Student: The target is a DUF4376 domain-containing protein from Bacteroidales: MNKAIYTERKTLVKYDDNRYMAYLNEEVIEDYVPEVRDGEEAPEPVTGYAYTGTEPDGGTLIASGDMSRDSLINGIIRSRYSQTEEDAIKTHQIELFKNPDIAKAGDYEAEWEAFNAFRTEAIATVDRWLE

The starting binder is this nanobody, with both chains numbered sequentially: EVQLLESGGGLVQPGGSLRLSCAASGRTVSILTMGWFRQAPGKGREFVATIQNIGGTTYYGDSVKGRFTISRDNSKNTAYLQMNSLRAEDTAVYYCAADEAYLTNPSNRYLYDYWGQGTQVTVSS

In silico complex, binder last:
């Protein structure tokens, strides 16, 4: 994972017919002073925006054919979880519901909480982009 | 949550050596990008050194290059700053910093999410 900081908020940029470069895991830095070249004066503080992603510029390639809400949310989810992984996580919740005392109950609870937190953040991110 | 605790600061004569330690908890140091910054009285925080989480690539500030060495010991969950040929201008509070990502610009203090409280290094005759 690569982390980069910018002086403007980044969202997503079309990468090719089937992919976007998405800027995820946003961290806001209120009094960011950008680095300057030797001999230049330091600028006044501005709001900085840091992103962590798989690509060298801090972005993450996500699969989406368009900018529809559901396609973008799915693209973010698929960047971390395959459909098979998501299906298994959901199946484990059904198993836990039927048999709360299984030995793996804690593991199934933890994986669901992690998946649901990631999905909830993906939804919030896309809704912010499209507002 | 990552917590960082510096140690090893003190008083040393010019030309002397000192090794700073930064003990990490909450994450293993092997997955962290670890850095050192310093702040002299009346100055801003200055980049000293970084060791990246992936590949172990090291970076040094121009004023310390060739004299200071950053390293880590995964078995002790600790990063080190070996400081040799110390000068009066090295007098500062030294801060350990860390982040869970590979940093695109390790000299940029704003990329580091985690900071220690600092340890004083004084180089004086």
């Amino acid at each position: 994972m690569n982390k980069a900081i910018y002086t403007e908020r980044k969202t997503l940029v079309k990468y090719d017919d089937n992919r976007y470069m998405a800027y995820l895991n946003e961290e806001v830095i209120e009094d960011y002073v950008p680095e300057v070249r030797d001999g230049e004066e330091a600028p006044e503080p501005v709001t900085g925006y840091a992103y962590t992603g798989t690509e060298p510029d801090g972005g993450t390639l996500i699969a989406s054919g368009d900018m529809s809400r559901d396609s973008l949310i799915n693209g973010i989810i698929r960047s971390r979880y395959s459909q098979t992984e998501e299906d298994a996580i959901k199946t484990h919740q059904i198993e836990l519901f039927k048999n709360p005392d299984i030995a793996k109950a804690g593991d199934y609870e933890a994986e669901w909480e992690a998946f649901n937190a990631f999905r909830t953040e993906a939804i919030a991110t896309v809704d912010r982009w499209l507002e | 949550e990552v917590q960082l605790l510096e140690s090893g600061g003190g008083l040393v004569q010019p030309g002397g050596s000192l090794r700073l330690s930064c003990a990490a908890s909450g994450r293993t140091v092997s997955i962290l990008t670890m850095g050192w910054f310093r702040q002299a009285p009346g100055k801003g925080r200055e980049f000293v050194a970084t060791i990246q989480n992936i590949g172990g690539t090291t970076y040094y500030g121009d004023s310390v290059k060739g004299r200071f060495t950053i390293s880590r010991d995964n078995s002790k969950n600790t990063a080190y700053l070996q400081m040799n040929s110390l000068r009066a201008e090295d007098t500062a509070v030294y801060y350990c910093a860390a982040d869970e990502a590979y940093l695109t610009n390790p000299s940029n203090r704003y990329l580091y999410d985690y900071w220690g409280q600092g340890t004083q290094v004084t180089v004086s005759s």

Where do they meet?

Tutor: The binder's CDR3 loop pairs its backbone with the target's N-terminal strand, surrounds target K3, and reaches target I29, Y32, V33 and E35. All structures and outcomes here are computed predictions, not laboratory measurements. Each mutant builds on the best design so far, the template.

Student: In CDR2, I54 grazes target M1. In CDR3, D113 forms a salt bridge with target K3, near target E27. What happens to affinity with I54→V/D113→S?

Tutor: Predicted affinity rises, and this becomes the template. V54 makes no stable contact, while S113 hydrogen-bonds to K3. Serine may hold the lysine without repelling E27, but neither edit is tested alone.

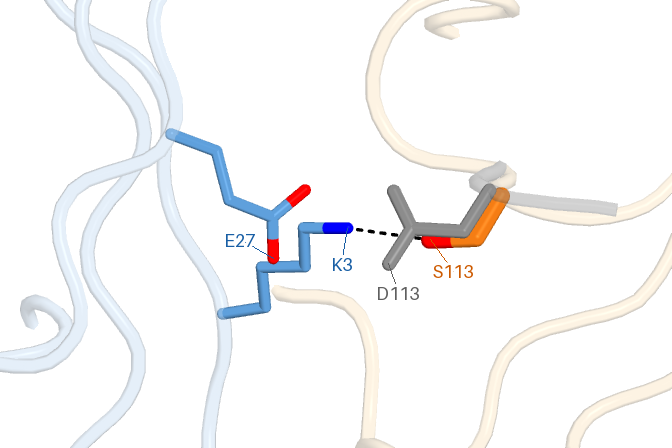
D113→S beside target K3 and E27, with the old side chain gray, the new one orange and target residues blue. Here and below, any dashes link polar atoms that lie close in one sampled model; some don't hold up in repeat predictions, and the text doesn't count them.

Student: T104 hydrogen-bonds to target K3's backbone and rests against K3 and A4, while N108 bonds to target Y32 and E35. Should I worry about T104→P/N108→A?

Tutor: Yes, binding is predicted to worsen greatly, with no reliable placement of the binder. Proline lacks the backbone NH used in strand pairing, and alanine has no side-chain hydrogen bonds, so either could be responsible.

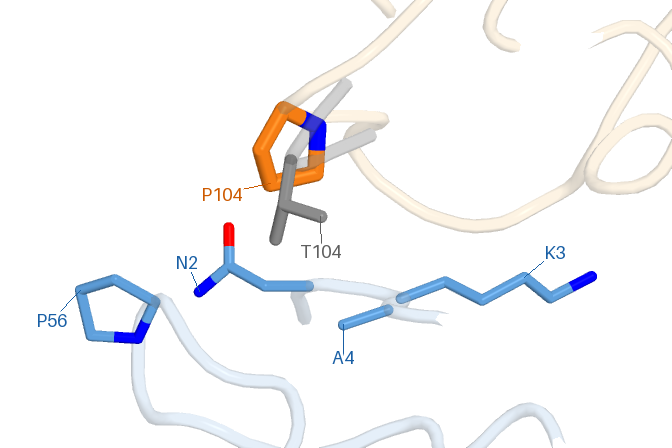
T104→P with target N2, K3, A4 and P56.

Student: T104 lies along that strand, and S107 hydrogen-bonds to target E35. Is the effect of T104→W/S107→Y positive, negative or null?

Tutor: Strongly negative in the prediction. No convincing arrangement emerges, perhaps because large rings crowd places that held small hydroxyl side chains.

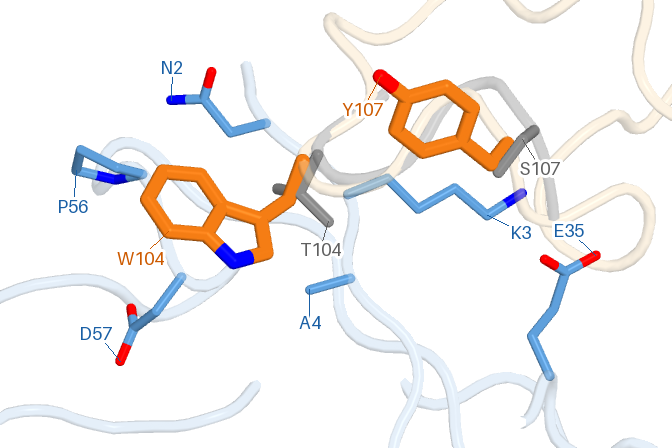
T104→W/S107→Y with target residues including K3, A4 and E35.

Student: Y110 covers target I29, Y32 and V33, and S113 bonds to target K3. What does Y110→G/S113→F do?

Tutor: Predicted affinity falls sharply, and the binder's position becomes uncertain. Glycine removes an aromatic packing surface and phenylalanine removes a polar partner for K3, both plausible costs.

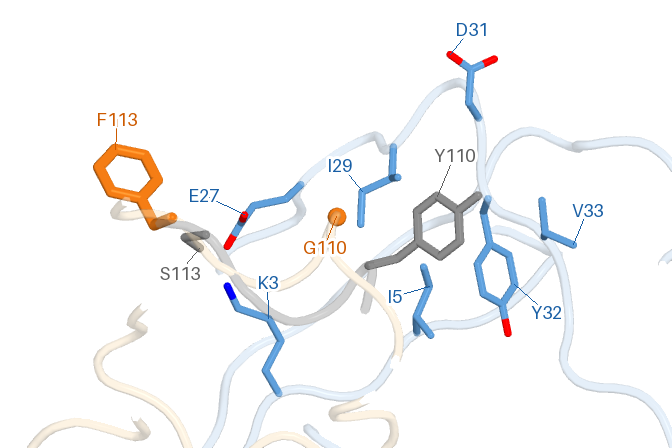
Y110→G/S113→F with target residues including K3, I29, Y32 and V33.

Student: D99 forms a salt bridge with target K3. Is D99→P a concern?

Tutor: Yes, modelled binding is far worse, with no dependable structure for the complex. Losing the negative charge beside K3 probably matters, and proline may also distort the loop.

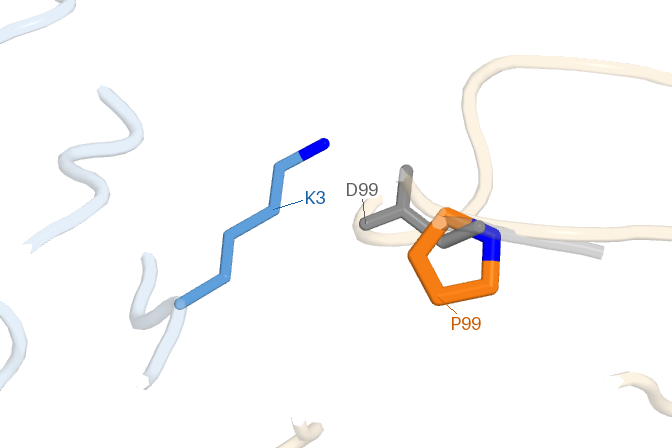
D99→P beside target K3.

Student: Y102 pairs its backbone with target M1 and K3. Does Y102→N help, hurt or do nothing?

Tutor: It helps predicted binding and joins the template. N102 keeps the backbone pairing and adds a hydrogen bond to target N2. That extra polar link is the likely benefit of this single edit.

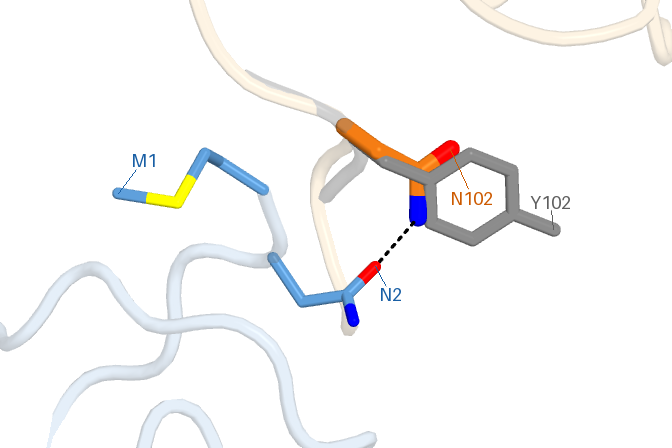
Y102→N with target M1 and N2.

Student: L103 leans on target K3. L111 bonds to K3 through its backbone and nestles against target K3, A4 and I5. What happens with L103→Q/L111→W?

Tutor: Computed affinity drops steeply, and the new contacts cannot be trusted. Glutamine may cover the lysine's hydrocarbon stem poorly, or tryptophan may be too large.

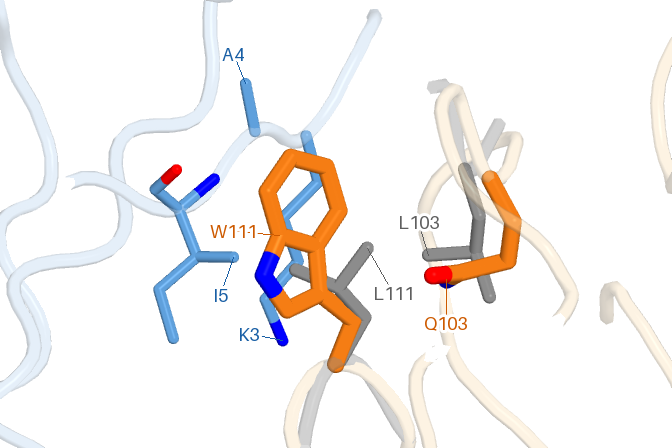
L103→Q/L111→W laid onto the earlier design's pose, with target K3, A4 and I5.

Student: A101 touches target K3, and Y110 now rests on target I29 and Y32. Should A101→V/Y110→W worry me?

Tutor: Yes, binding is predicted to be much weaker. Yet V101 adds target M1 and T52, and W110 adds target D31 and V33, bonding to V33's backbone. Binder N102 loses its bond to target N2, but the contacts don't readily explain so large a drop.

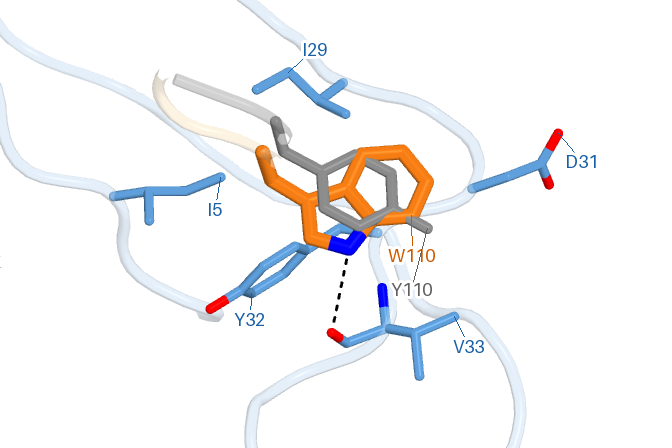
Y110→W with target I5, I29, D31, Y32 and V33.

Student: D99 pairs with target K3's charge, and L103 lies against the same residue. Is D99→Q/L103→M positive, negative or null?

Tutor: Very negative, by the prediction, with no trustworthy binding geometry. As with proline, losing the salt bridge is a reasonable suspect, though methionine may contribute.

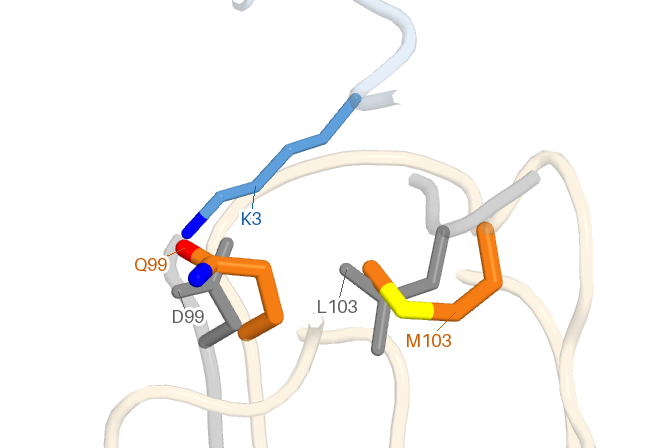
D99→Q/L103→M around target K3.

Student: V54 has no lasting target contact, while T104 bonds and packs along target K3 and A4. How does affinity respond to V54→T/T104→V?

Tutor: It is predicted to rise, and both edits enter the template. T54 also lacks a stable contact. V104 gives up the hydroxyl's hydrogen bond but keeps backbone pairing and packing. Valine has threonine's branched, strand-friendly shape and may suit a fairly nonpolar spot, though its contribution isn't isolated.

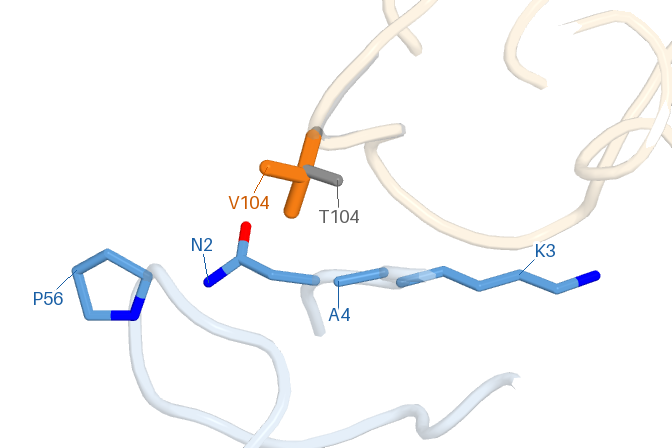
T104→V with target N2, K3, A4 and P56.

Student: A101 now skims target M1, K3 and T52, and S107 bonds to target E35. Need I worry about A101→F/S107→I?

Tutor: No, predicted binding is about the same, so the template stays. F101 packs against all three, but I107 only brushes E35, and binder N105 loses its E35 bond. Binder Y110 trades target I29 for V33. Added packing may offset lost hydrogen bonds.

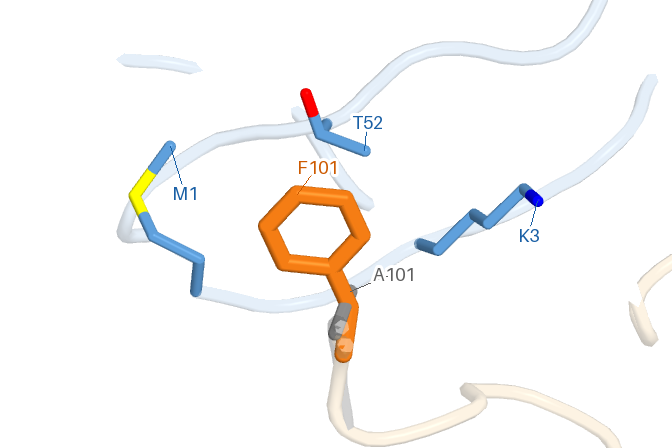
A101→F with target M1, K3 and T52.

Student: S107 bonds to target E35, and N108 to target Y32. Which way does S107→I/N108→D move affinity?

Tutor: Neither way appreciably in the prediction, so it isn't kept. Both new residues pack against E35, and D108 also bonds and packs with Y32. That may balance placing two acids together and losing the E35 bonds from binder positions 105 and 107.

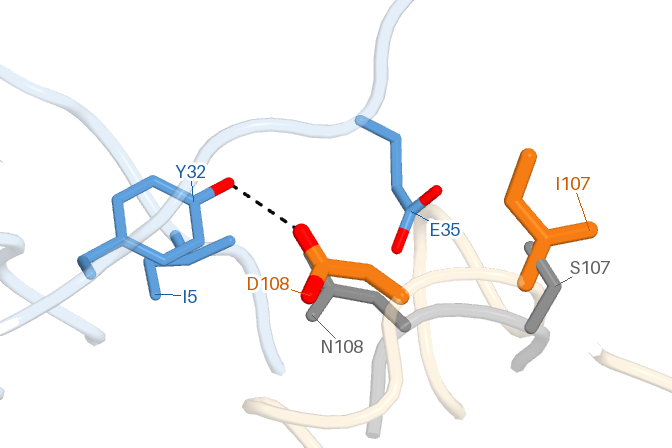
S107→I/N108→D with target I5, Y32 and E35.

Student: A101 lightly touches target M1, K3 and T52, and S113 bonds to K3. What happens with A101→F/S113→D?

Tutor: Modelled affinity holds steady, and the template stands. F101 makes fuller contact, and binder Y110 again swaps target I29 for V33. D113 restores the salt bridge, but repulsion from target E27 may cancel the gains.

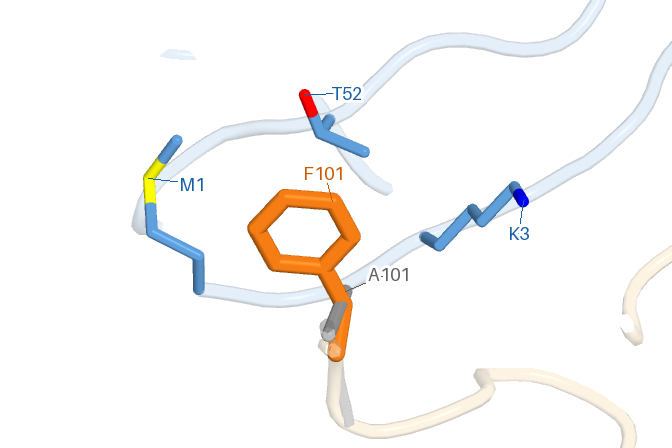
A101→F beside target M1, K3 and T52.

Student: L103 rests on target K3, and N105 bonds to target E35. Should I be uneasy about L103→E/N105→V?

Tutor: Yes, expected binding is far poorer. E103 hardly reaches K3, and V105 has no consistent contact. Lost packing and a lost hydrogen bond probably explain it: an acid near a lysine doesn't guarantee a salt bridge.

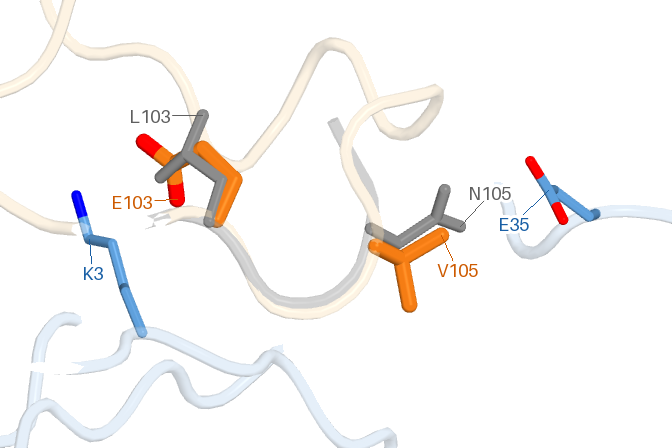
L103→E/N105→V with target K3 and E35.

Student: N102 bonds to target M1, N2 and K3, and S107 to target E35. Is N102→G/S107→Y positive, negative or null?

Tutor: The predicted effect is heavily negative. G102 keeps the backbone pairing but loses N2, and Y107 scarcely meets E35. Glycine may also loosen the loop, though tyrosine could share the blame.

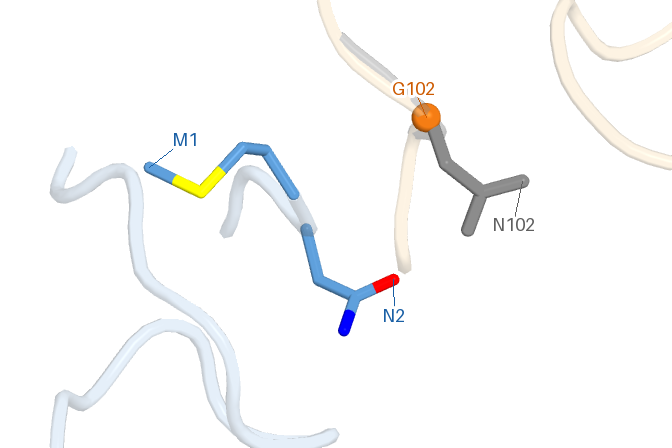
N102→G with target M1 and N2.

Student: L103 contacts target K3, and N108 bonds to target Y32. What does L103→G/N108→I do to affinity?

Tutor: Predicted affinity falls. G103 only grazes K3, and I108 settles against target I5. Binder A101 and Y110 gain contacts with target M1 and V33, respectively, but binder N102, N105 and L111 lose hydrogen bonds, suggesting the loop sits less well.

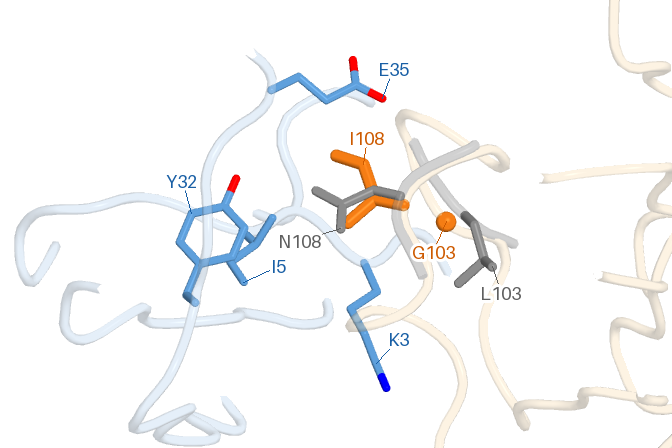
L103→G/N108→I with target K3, I5, Y32 and E35.

Student: N108 bonds to target Y32, and S113 to target K3. Should I worry about N108→D/S113→D?

Tutor: No, it seems to leave predicted binding alone, and the template is unchanged. D108 keeps the Y32 bond, packs against target Y32 and E35, and bonds to E35 through its backbone. D113 regains the salt bridge, and binder Y110 adds target V33. Repulsion from target E35 and E27 may offset all this.

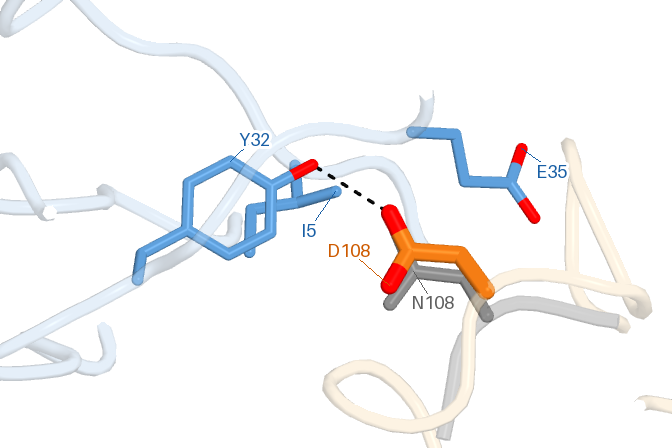
N108→D with target I5, Y32 and E35.

Student: Which design comes out best?

Tutor: The one carrying I54→T/Y102→N/T104→V/D113→S: EVQLLESGGGLVQPGGSLRLSCAASGRTVSILTMGWFRQAPGKGREFVATIQNTGGTTYYGDSVKGRFTISRDNSKNTAYLQMNSLRAEDTAVYYCAADEANLVNPSNRYLYSYWGQGTQVTVSS

Its predicted binding is far better than the starting design's, and its modelled interface is moderately confident.

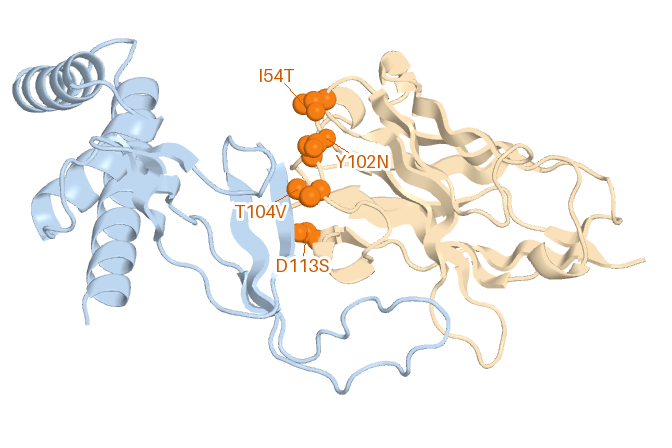
The final complex, with the target pale blue, the binder pale orange and side chains that differ from the start as orange spheres.

Student: So what does this target want from a binder?

Tutor: The predictions favor a CDR3 that pairs with the target's first strand through binder positions 102 and 104, with asparagine at 102 to reach target N2 and compact, branched valine at 104. Around target K3, they favor an acid at binder 99, leucines at 103 and 111, and serine at 113, though aspartate is tolerated there. Binder Y110 covers target I29 and Y32, while small polar residues at 105, 107 and 108 engage target E35 and Y32. Isoleucine at 107, aspartate at 108 and phenylalanine at 101 appear acceptable without improving matters.

They disfavor losing the acid at 99, stripping the packing at 103 or 110, glycine at 102, proline at 104, tyrosine at 107, and tryptophan at 104, 110 or 111. Most of those warnings come from paired edits, so the blame for any one residue remains uncertain.